Client: This site on arabinose O-acetyltransferase mixes charged helices, hydrophobic patches and exposed loop backbone. How does a nanobody satisfy all three?

Target: MIKSEKAKMIAGELFNVYDPELVGERAIARQQVEAFNQLGETNPHKSQQIIKRLFGATGDKIEVHATFRCDYGYNLFVGEDFFANYDCVILDVAPIKIGKHCLLGPKVQIYSVNHPDDPQLRRNGAMGIGKSVNLGDDLWVGGGAIICPGVTLGNNVIVAAGSVVTKSFGDNVVVGGNPARVIREL

Starting nanobody: DVQLVESGGGLVQPGGSLRLSCAASGDISRIKRMGWYRQAPGKQRELVATILDEDLTIYADSVKGRFTISRDNAKNTVYLQMNSLRPEDTAVYYCNALYKEDEWGGGFYWGQGTLVTVSS

In silico complex, binder last:
Amino acid sequence: MIKSEKAKMIAGELFNVYDPELVGERAIARQQVEAFNQLGETNPHKSQQIIKRLFGATGDKIEVHATFRCDYGYNLFVGEDFFANYDCVILDVAPIKIGKHCLLGPKVQIYSVNHPDDPQLRRNGAMGIGKSVNLGDDLWVGGGAIICPGVTLGNNVIVAAGSVVTKSFGDNVVVGGNPARVIREL
Amino acid sequence: DVQLVESGGGLVQPGGSLRLSCAASGDISRIKRMGWYRQAPGKQRELVATILDEDLTIYADSVKGRFTISRDNAKNTVYLQMNSLRPEDTAVYYCNALYKEDEWGGGFYWGQGTLVTVSS
Repeated sequence: MIKSEKAKMIAGELFNVYDPELVGERAIARQQVEAFNQLGETNPHKSQQIIKRLFGATGDKIEVHATFRCDYGYNLFVGEDFFANYDCVILDVAPIKIGKHCLLGPKVQIYSVNHPDDPQLRRNGAMGIGKSVNLGDDLWVGGGAIICPGVTLGNNVIVAAGSVVTKSFGDNVVVGGNPARVIREL
Repeated sequence: DVQLVESGGGLVQPGGSLRLSCAASGDISRIKRMGWYRQAPGKQRELVATILDEDLTIYADSVKGRFTISRDNAKNTVYLQMNSLRPEDTAVYYCNALYKEDEWGGGFYWGQGTLVTVSS
């Protein structure tokens, strides 16, 4: 079987962003995101049911505040007791896994997609490359922080507000800065 | 596991109609959405229509106004009513379900496909 562009995307291979299947999948996610954001806080039961349908997996207790944006939804997996504050953007082109009891501050951005360095590949077919993100339990990501493609964070990690996390870190640390470094151990 | 069985394909003349059915069985409680995709000879697979849990429907531009997706929750069956068929609708039509596997996994189940041929 010839590998689909969706299979290439998930496998971290060079893929065509304008593939009709992928365009359709993003359109499905966009409709759900727009419905969620329109409801905002006026109907929290209904808005959180949209989030549970949109995300690939959630626990029973979840709290996501509008606005929220993602690419597919179904590549985003969050554990029990997930909280995301206002204006988070999670580009789930490759799988993004977030553990239990995680808190995202406002305007947190998590990316699992890159584009090639070669501008011809970016122009011709708008090629992308997925890199999964894996975040452990008991995470606190400060507002405005950015987590880059391919990052793995352990359990009990605090990301200082405004940080740009470009590499992986183990358990029980506070990281901060741009690029983020260990600030202290917990 | 989830199993998806399509039916209703066949040969039809331009301007005709067909109705596709997709019956889901197995562990259907984990299905998050169902829809129809198609793959024409020499082309990439594309979305045709999808129906979400709240009966929100999405259609490809090429089929809007001609195709209707619907669902019978009692039978766990999704339908695609295809009217005003054109030769460019010729394709293998696949039923698809987005499925929650466990707390860290999920994926898509596909039927085997049903051929629709629109030809004089």

Consultant: Every structure and outcome here is computed, not measured. Numbering is sequential along each chain, without antibody conventions. Each variant is made from the current lead, and its mutations carry forward only if it does better.

Client: Briefly, what do I58M and L98M do to binding?

Consultant: They are predicted to impair it. In CDR2, M58 keeps target I28 but trades Q31 for A27, while M98 in CDR3 still meets target Y74. Binder T57 gains a backbone hydrogen bond to target Q31, but binder R33 loses its salt bridge with E25. Neither mutation can be blamed alone.

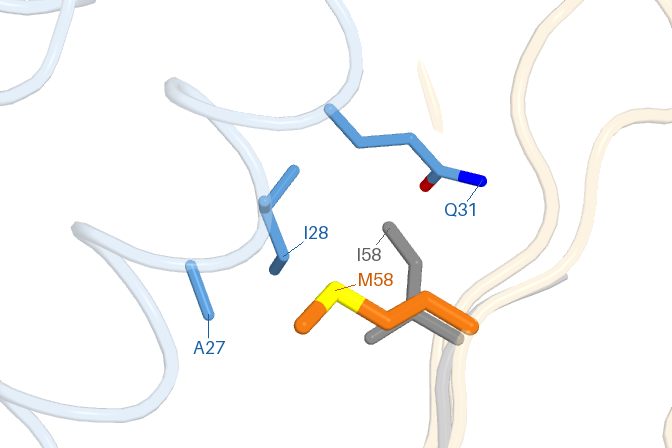
I58M near target A27, I28 and Q31, with the old side chain gray, the new orange and the target's residues blue. Only one of the repeated predictions is pictured each time, with dashes for its possible hydrogen bonds; the text counts only contacts that most of the models share.

Client: Would the E54Q, W104L variant bind less well than the current lead?

Consultant: Yes, less well, by prediction. Neutralizing E54 in CDR2 removes its salt bridge to target R53. In CDR3, the smaller L104 keeps target K97 and reaches P95, but leaves F77 and I98. Either loss could matter.

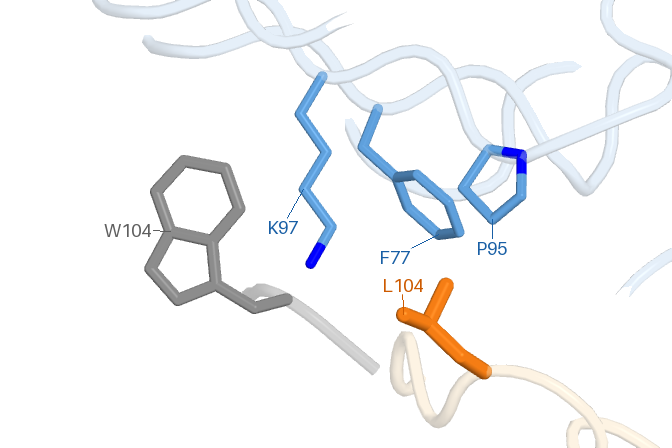
W104L near target F77, P95 and K97, with the old binder laid onto the new pose.

Client: What is your verdict on D102G with F108Y: help, hindrance or neither?

Consultant: A predicted hindrance. Both sit in CDR3, where D102 only grazes target A57 and glycine makes no lasting contact. Y108 hydrogen-bonds to target E25 but gives up the phenylalanine's contact with Y74, and binder R33 loses its salt bridge.

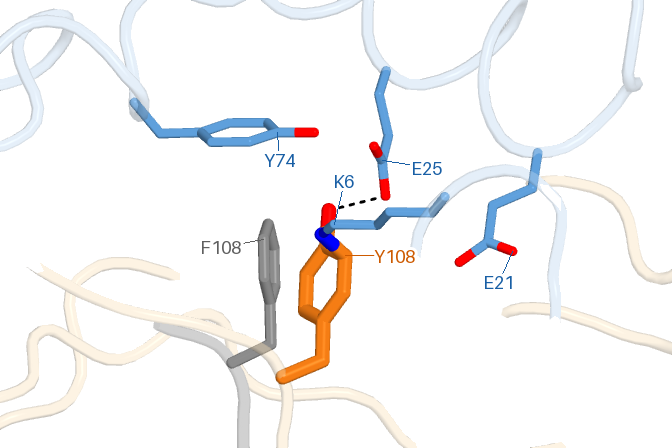
F108Y beside target K6, E21, E25 and Y74.

Client: Briefly, K100Q and binding?

Consultant: It improves predicted binding and carries forward. Like lysine, this CDR3 glutamine rests against target A57 and hydrogen-bonds to the T58 backbone. Binder K32 shifts a hydrogen bond from the backbone of target R53 to G56, while binder R33 loses its salt bridge and W104 leaves target F77. These contacts don't clearly explain the gain.

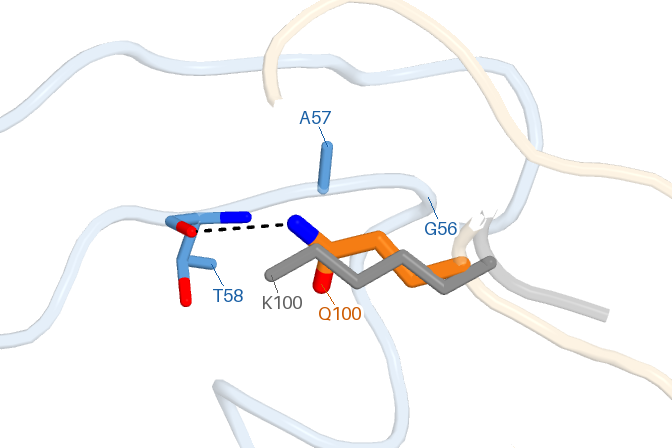
K100Q beside target G56, A57 and T58.

Client: Would L52M with I58D bind less well than the current lead?

Consultant: Yes, far less well in prediction, with no reliable placement on the target. In the lead, L52 touches target I28 and Q32, and I58 touches I28 and Q31. A charge beside hydrophobic I28 is plausibly costly, though the methionine may contribute.

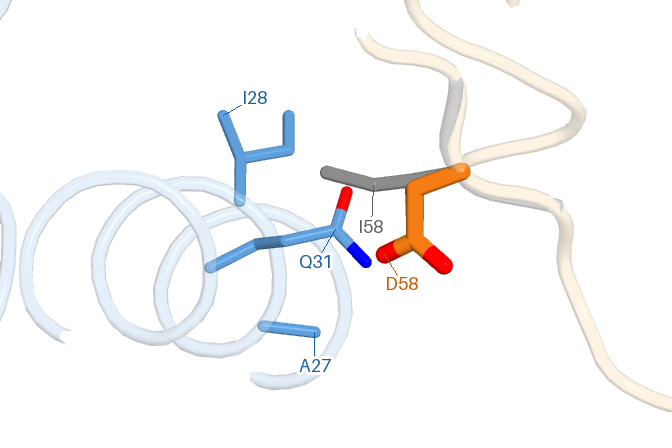
I58D near target A27, I28 and Q31, with the variant laid onto the earlier design's pose.

Client: Is W104F with F108Y a help, a hindrance or neither?

Consultant: A large predicted hindrance. Binder position 104 moves from target I98 and G99 to K97. Y108 gains a hydrogen bond to target K6 but loses Y74, and binder K32 loses its bond to target G56. The new polar contact apparently cannot compensate.

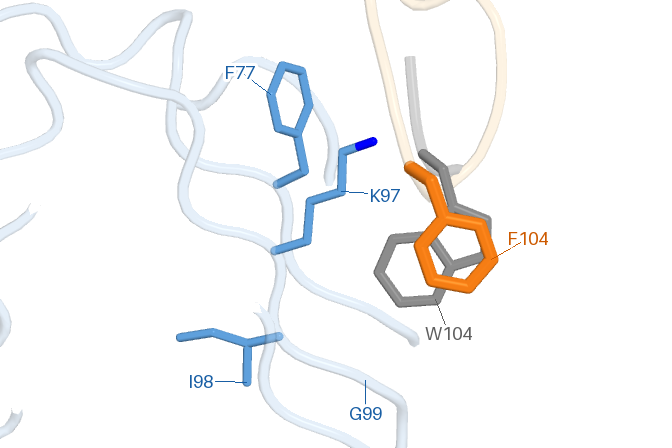
W104F beside target F77, K97, I98 and G99.

Client: In short, how do W104Y and G105S affect binding?

Consultant: They are predicted to improve it, and both are kept. Y104 leaves target I98 and G99 for G79 and the target's K100, while binder Y37 adds packing against target E25. S105, like glycine, only skims target G56, A57 and F77. Tyrosine may suit this partly polar loop, but serine could also shape CDR3.

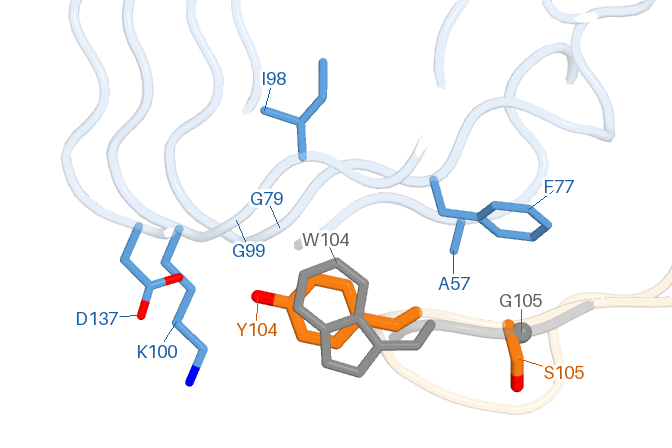
W104Y and G105S near target A57, F77, G79, I98, G99, K100 and D137.

Client: Would the I58V, E103D variant bind less well than the current lead?

Consultant: No, it is expected to bind better, and it becomes the lead. V58 keeps target I28 and Q31 and adds A27, suggesting that a compact hydrophobe fits this helix. In CDR3, D103 gives up only marginal contacts, and neighbouring Y104 gains target T58. The credit belongs to the pair.

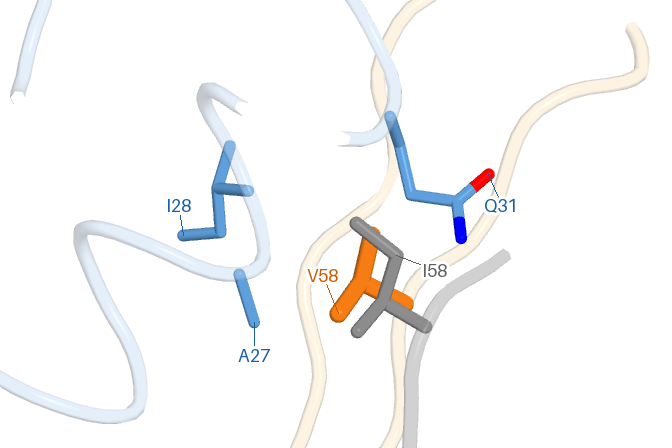
I58V beside target A27, I28 and Q31.

Client: Your verdict on S105G with F108H?

Consultant: A large hindrance to predicted binding. H108 hydrogen-bonds to target K6 instead of lying against K6 and Y74, and G105 merely brushes F77. Binder K32 and Q100 also lose contacts. Histidine may be too polar here, or glycine may loosen CDR3.

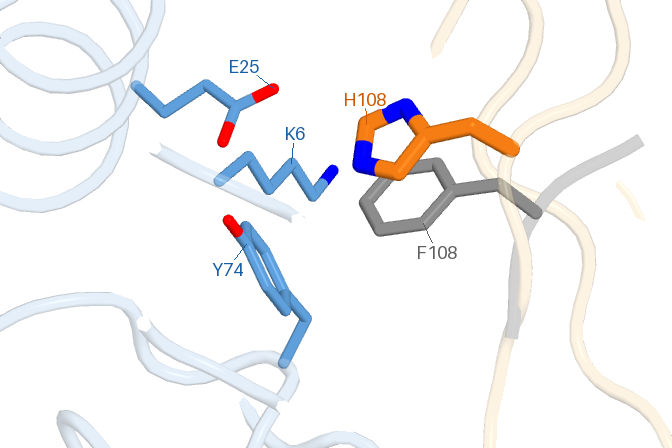
F108H beside target K6, E25 and Y74.

Client: Briefly, Q100K and binding?

Consultant: It greatly impairs predicted binding. The restored lysine only grazes target G56, losing glutamine's contact with A57 and hydrogen bond to T58. Binder Y104 also comes away from target T58, G79 and K100. Since lysine reaches T58 in the starting design, its fit seems to depend on the surrounding loop.

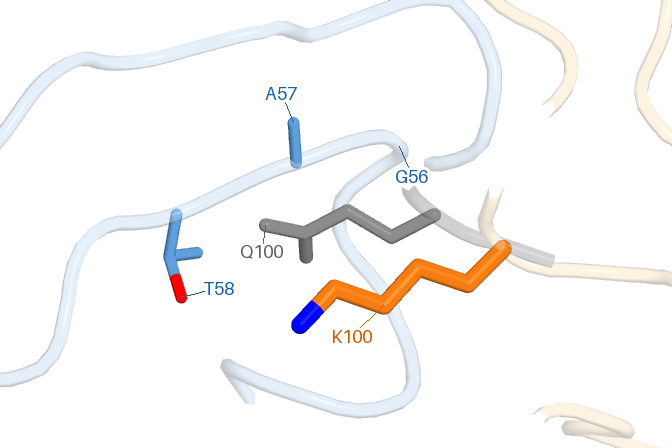
Q100K beside target G56, A57 and T58.

Client: Would G106I with F108Y bind less well than the current lead?

Consultant: Yes, as modelled. I106 in CDR3 fills space against target G56, Y74 and F77, where glycine makes little contact. Y108 keeps Y74 and hydrogen-bonds to target K6 and E25. However, binder K32 and Q100 lose their bonds to the backbone of target G56 and T58, respectively. Added bulk may displace more valuable interactions.

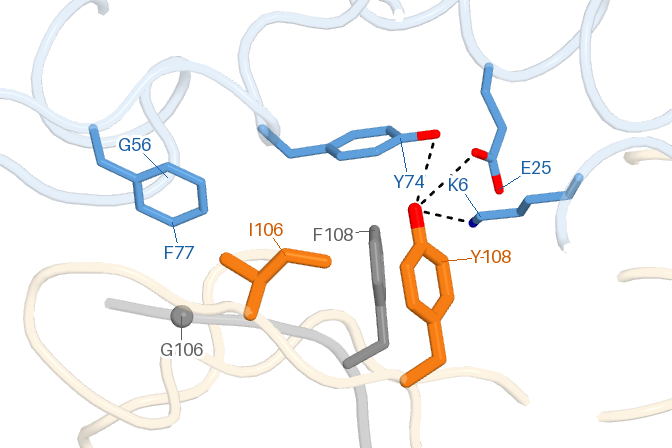
F108Y and G106I near target K6, E25, G56, Y74 and F77.

Client: How do you judge L56F with Y99M: help, hindrance or neither?

Consultant: A predicted hindrance. In CDR2, position 56 trades target Q31 for A35, and in CDR3, M99 loses tyrosine's faint contact with G56. Despite gains elsewhere, binder Q100 lets go of target A57 and T58, which may be the main cost.

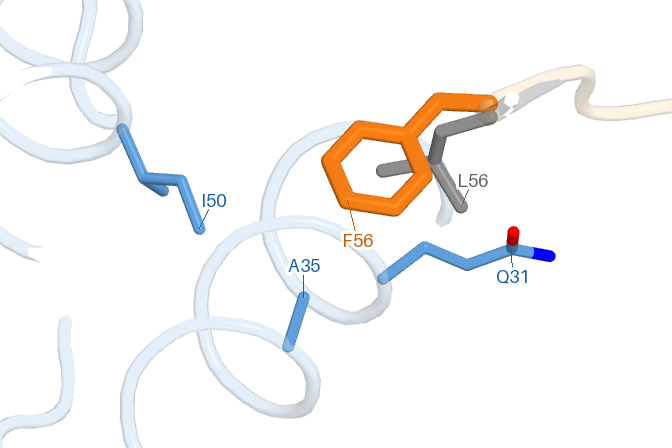
L56F beside target Q31, A35 and I50.

Client: In brief, what does F108W do to binding?

Consultant: It impairs computed binding. Tryptophan meets target K6 and Y74 just as phenylalanine does, but binder Y104 loses target T58. The larger ring finds no new partner and may nudge CDR3 aside.

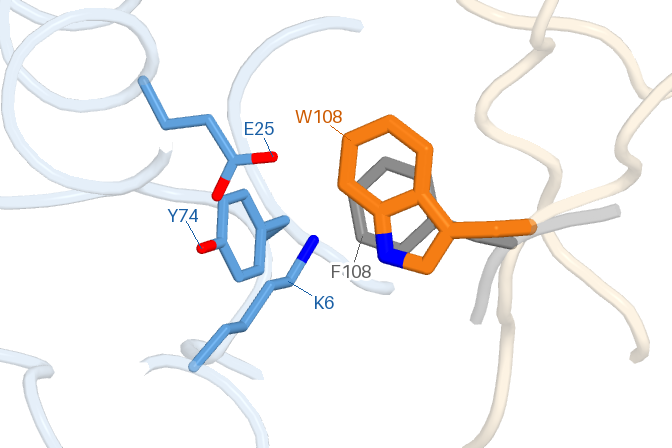
F108W beside target K6, E25 and Y74.

Client: Would the L52N variant bind less well than the current lead?

Consultant: Yes, predicted binding is far weaker, and no dependable pose emerges. L52 lies against target I28 and Q32. Asparagine is similar in size but polar, so this single mutation suggests that hydrophobic cover there matters.

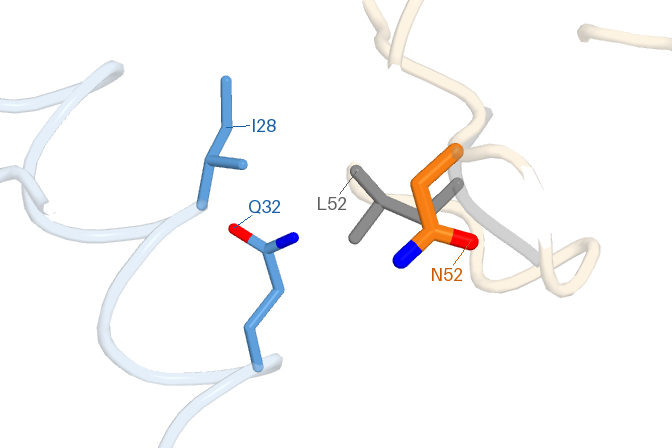
L52N near target I28 and Q32, with the variant laid onto the earlier design's pose.

Client: And your verdict on K32N?

Consultant: A large predicted hindrance. This CDR1 lysine hydrogen-bonds to the backbone of target K52, F55 and G56, whereas asparagine engages only R53. Binder L98 and Q100 lose their contacts too. Lysine's reach and charged tip probably let it gather several carbonyls that a short amide cannot.

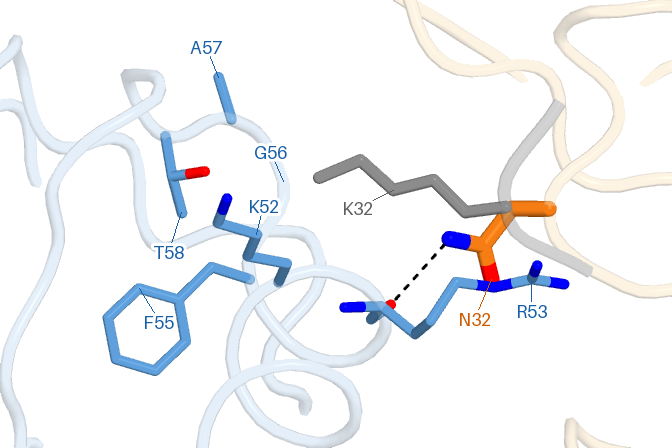
K32N near target K52, R53, F55, G56, A57 and T58.

Client: Briefly, Y99M with Y104W and binding?

Consultant: They are expected to impair it. Y104 nestles among target T58, G59, G79, E80 and K100, while tryptophan only skims F77. M99 has no stable contact, and binder Q100 loses target A57 and T58. That loss occurs in both Y99M variants, so tryptophan may not be solely responsible.

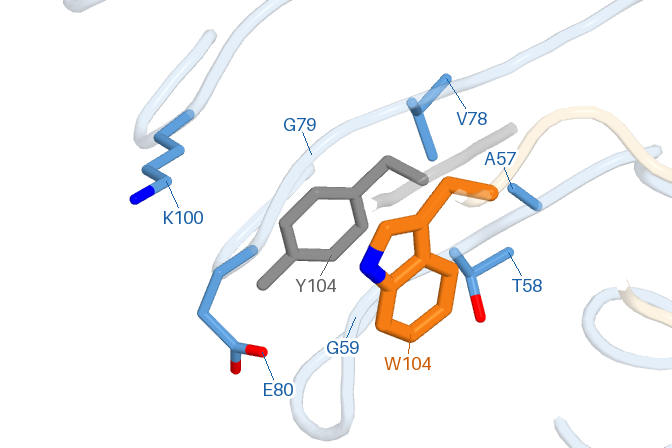
Y104W near target A57, T58, G59, V78, G79, E80 and K100.

Client: Which design is best overall?

Consultant: The one carrying I58V, K100Q, E103D, W104Y and G105S. Its predicted binding is far better than the starting design's, and its interface is confidently modelled.

Final design: DVQLVESGGGLVQPGGSLRLSCAASGDISRIKRMGWYRQAPGKQRELVATILDEDLTVYADSVKGRFTISRDNAKNTVYLQMNSLRPEDTAVYYCNALYQEDDYSGGFYWGQGTLVTVSS

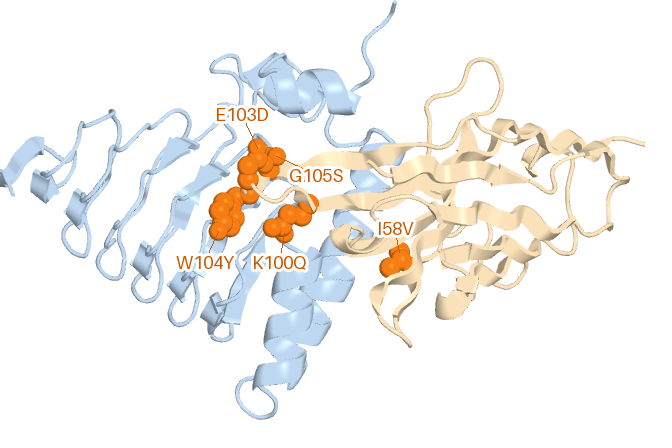
The final complex, with the target pale blue, the binder pale orange and the mutated side chains as orange spheres.

Client: What does this target want from a binder?

Consultant: The predictions favor hydrophobic side chains around target I28, notably binder L52 and V58. For the exposed backbone from target K52 to T58, they favor hydrogen-bond donors with reach: lysine at binder position 32 and neutral glutamine at 100. They also favor tyrosine at 104, alongside S105, between the target's loops, and phenylalanine at 108 against target K6 and Y74. Framework Y37 and R45 pair with target E25 and E21, though no variant tests them.

They disfavor polar replacements facing target I28, a short amide at binder position 32 and tryptophan at 108. Tyrosine and histidine at 108 also fare poorly, but only ever appear with other mutations. Avoid adding contacts at the expense of the hydrogen bonds from binder K32 and Q100 to the target's backbone.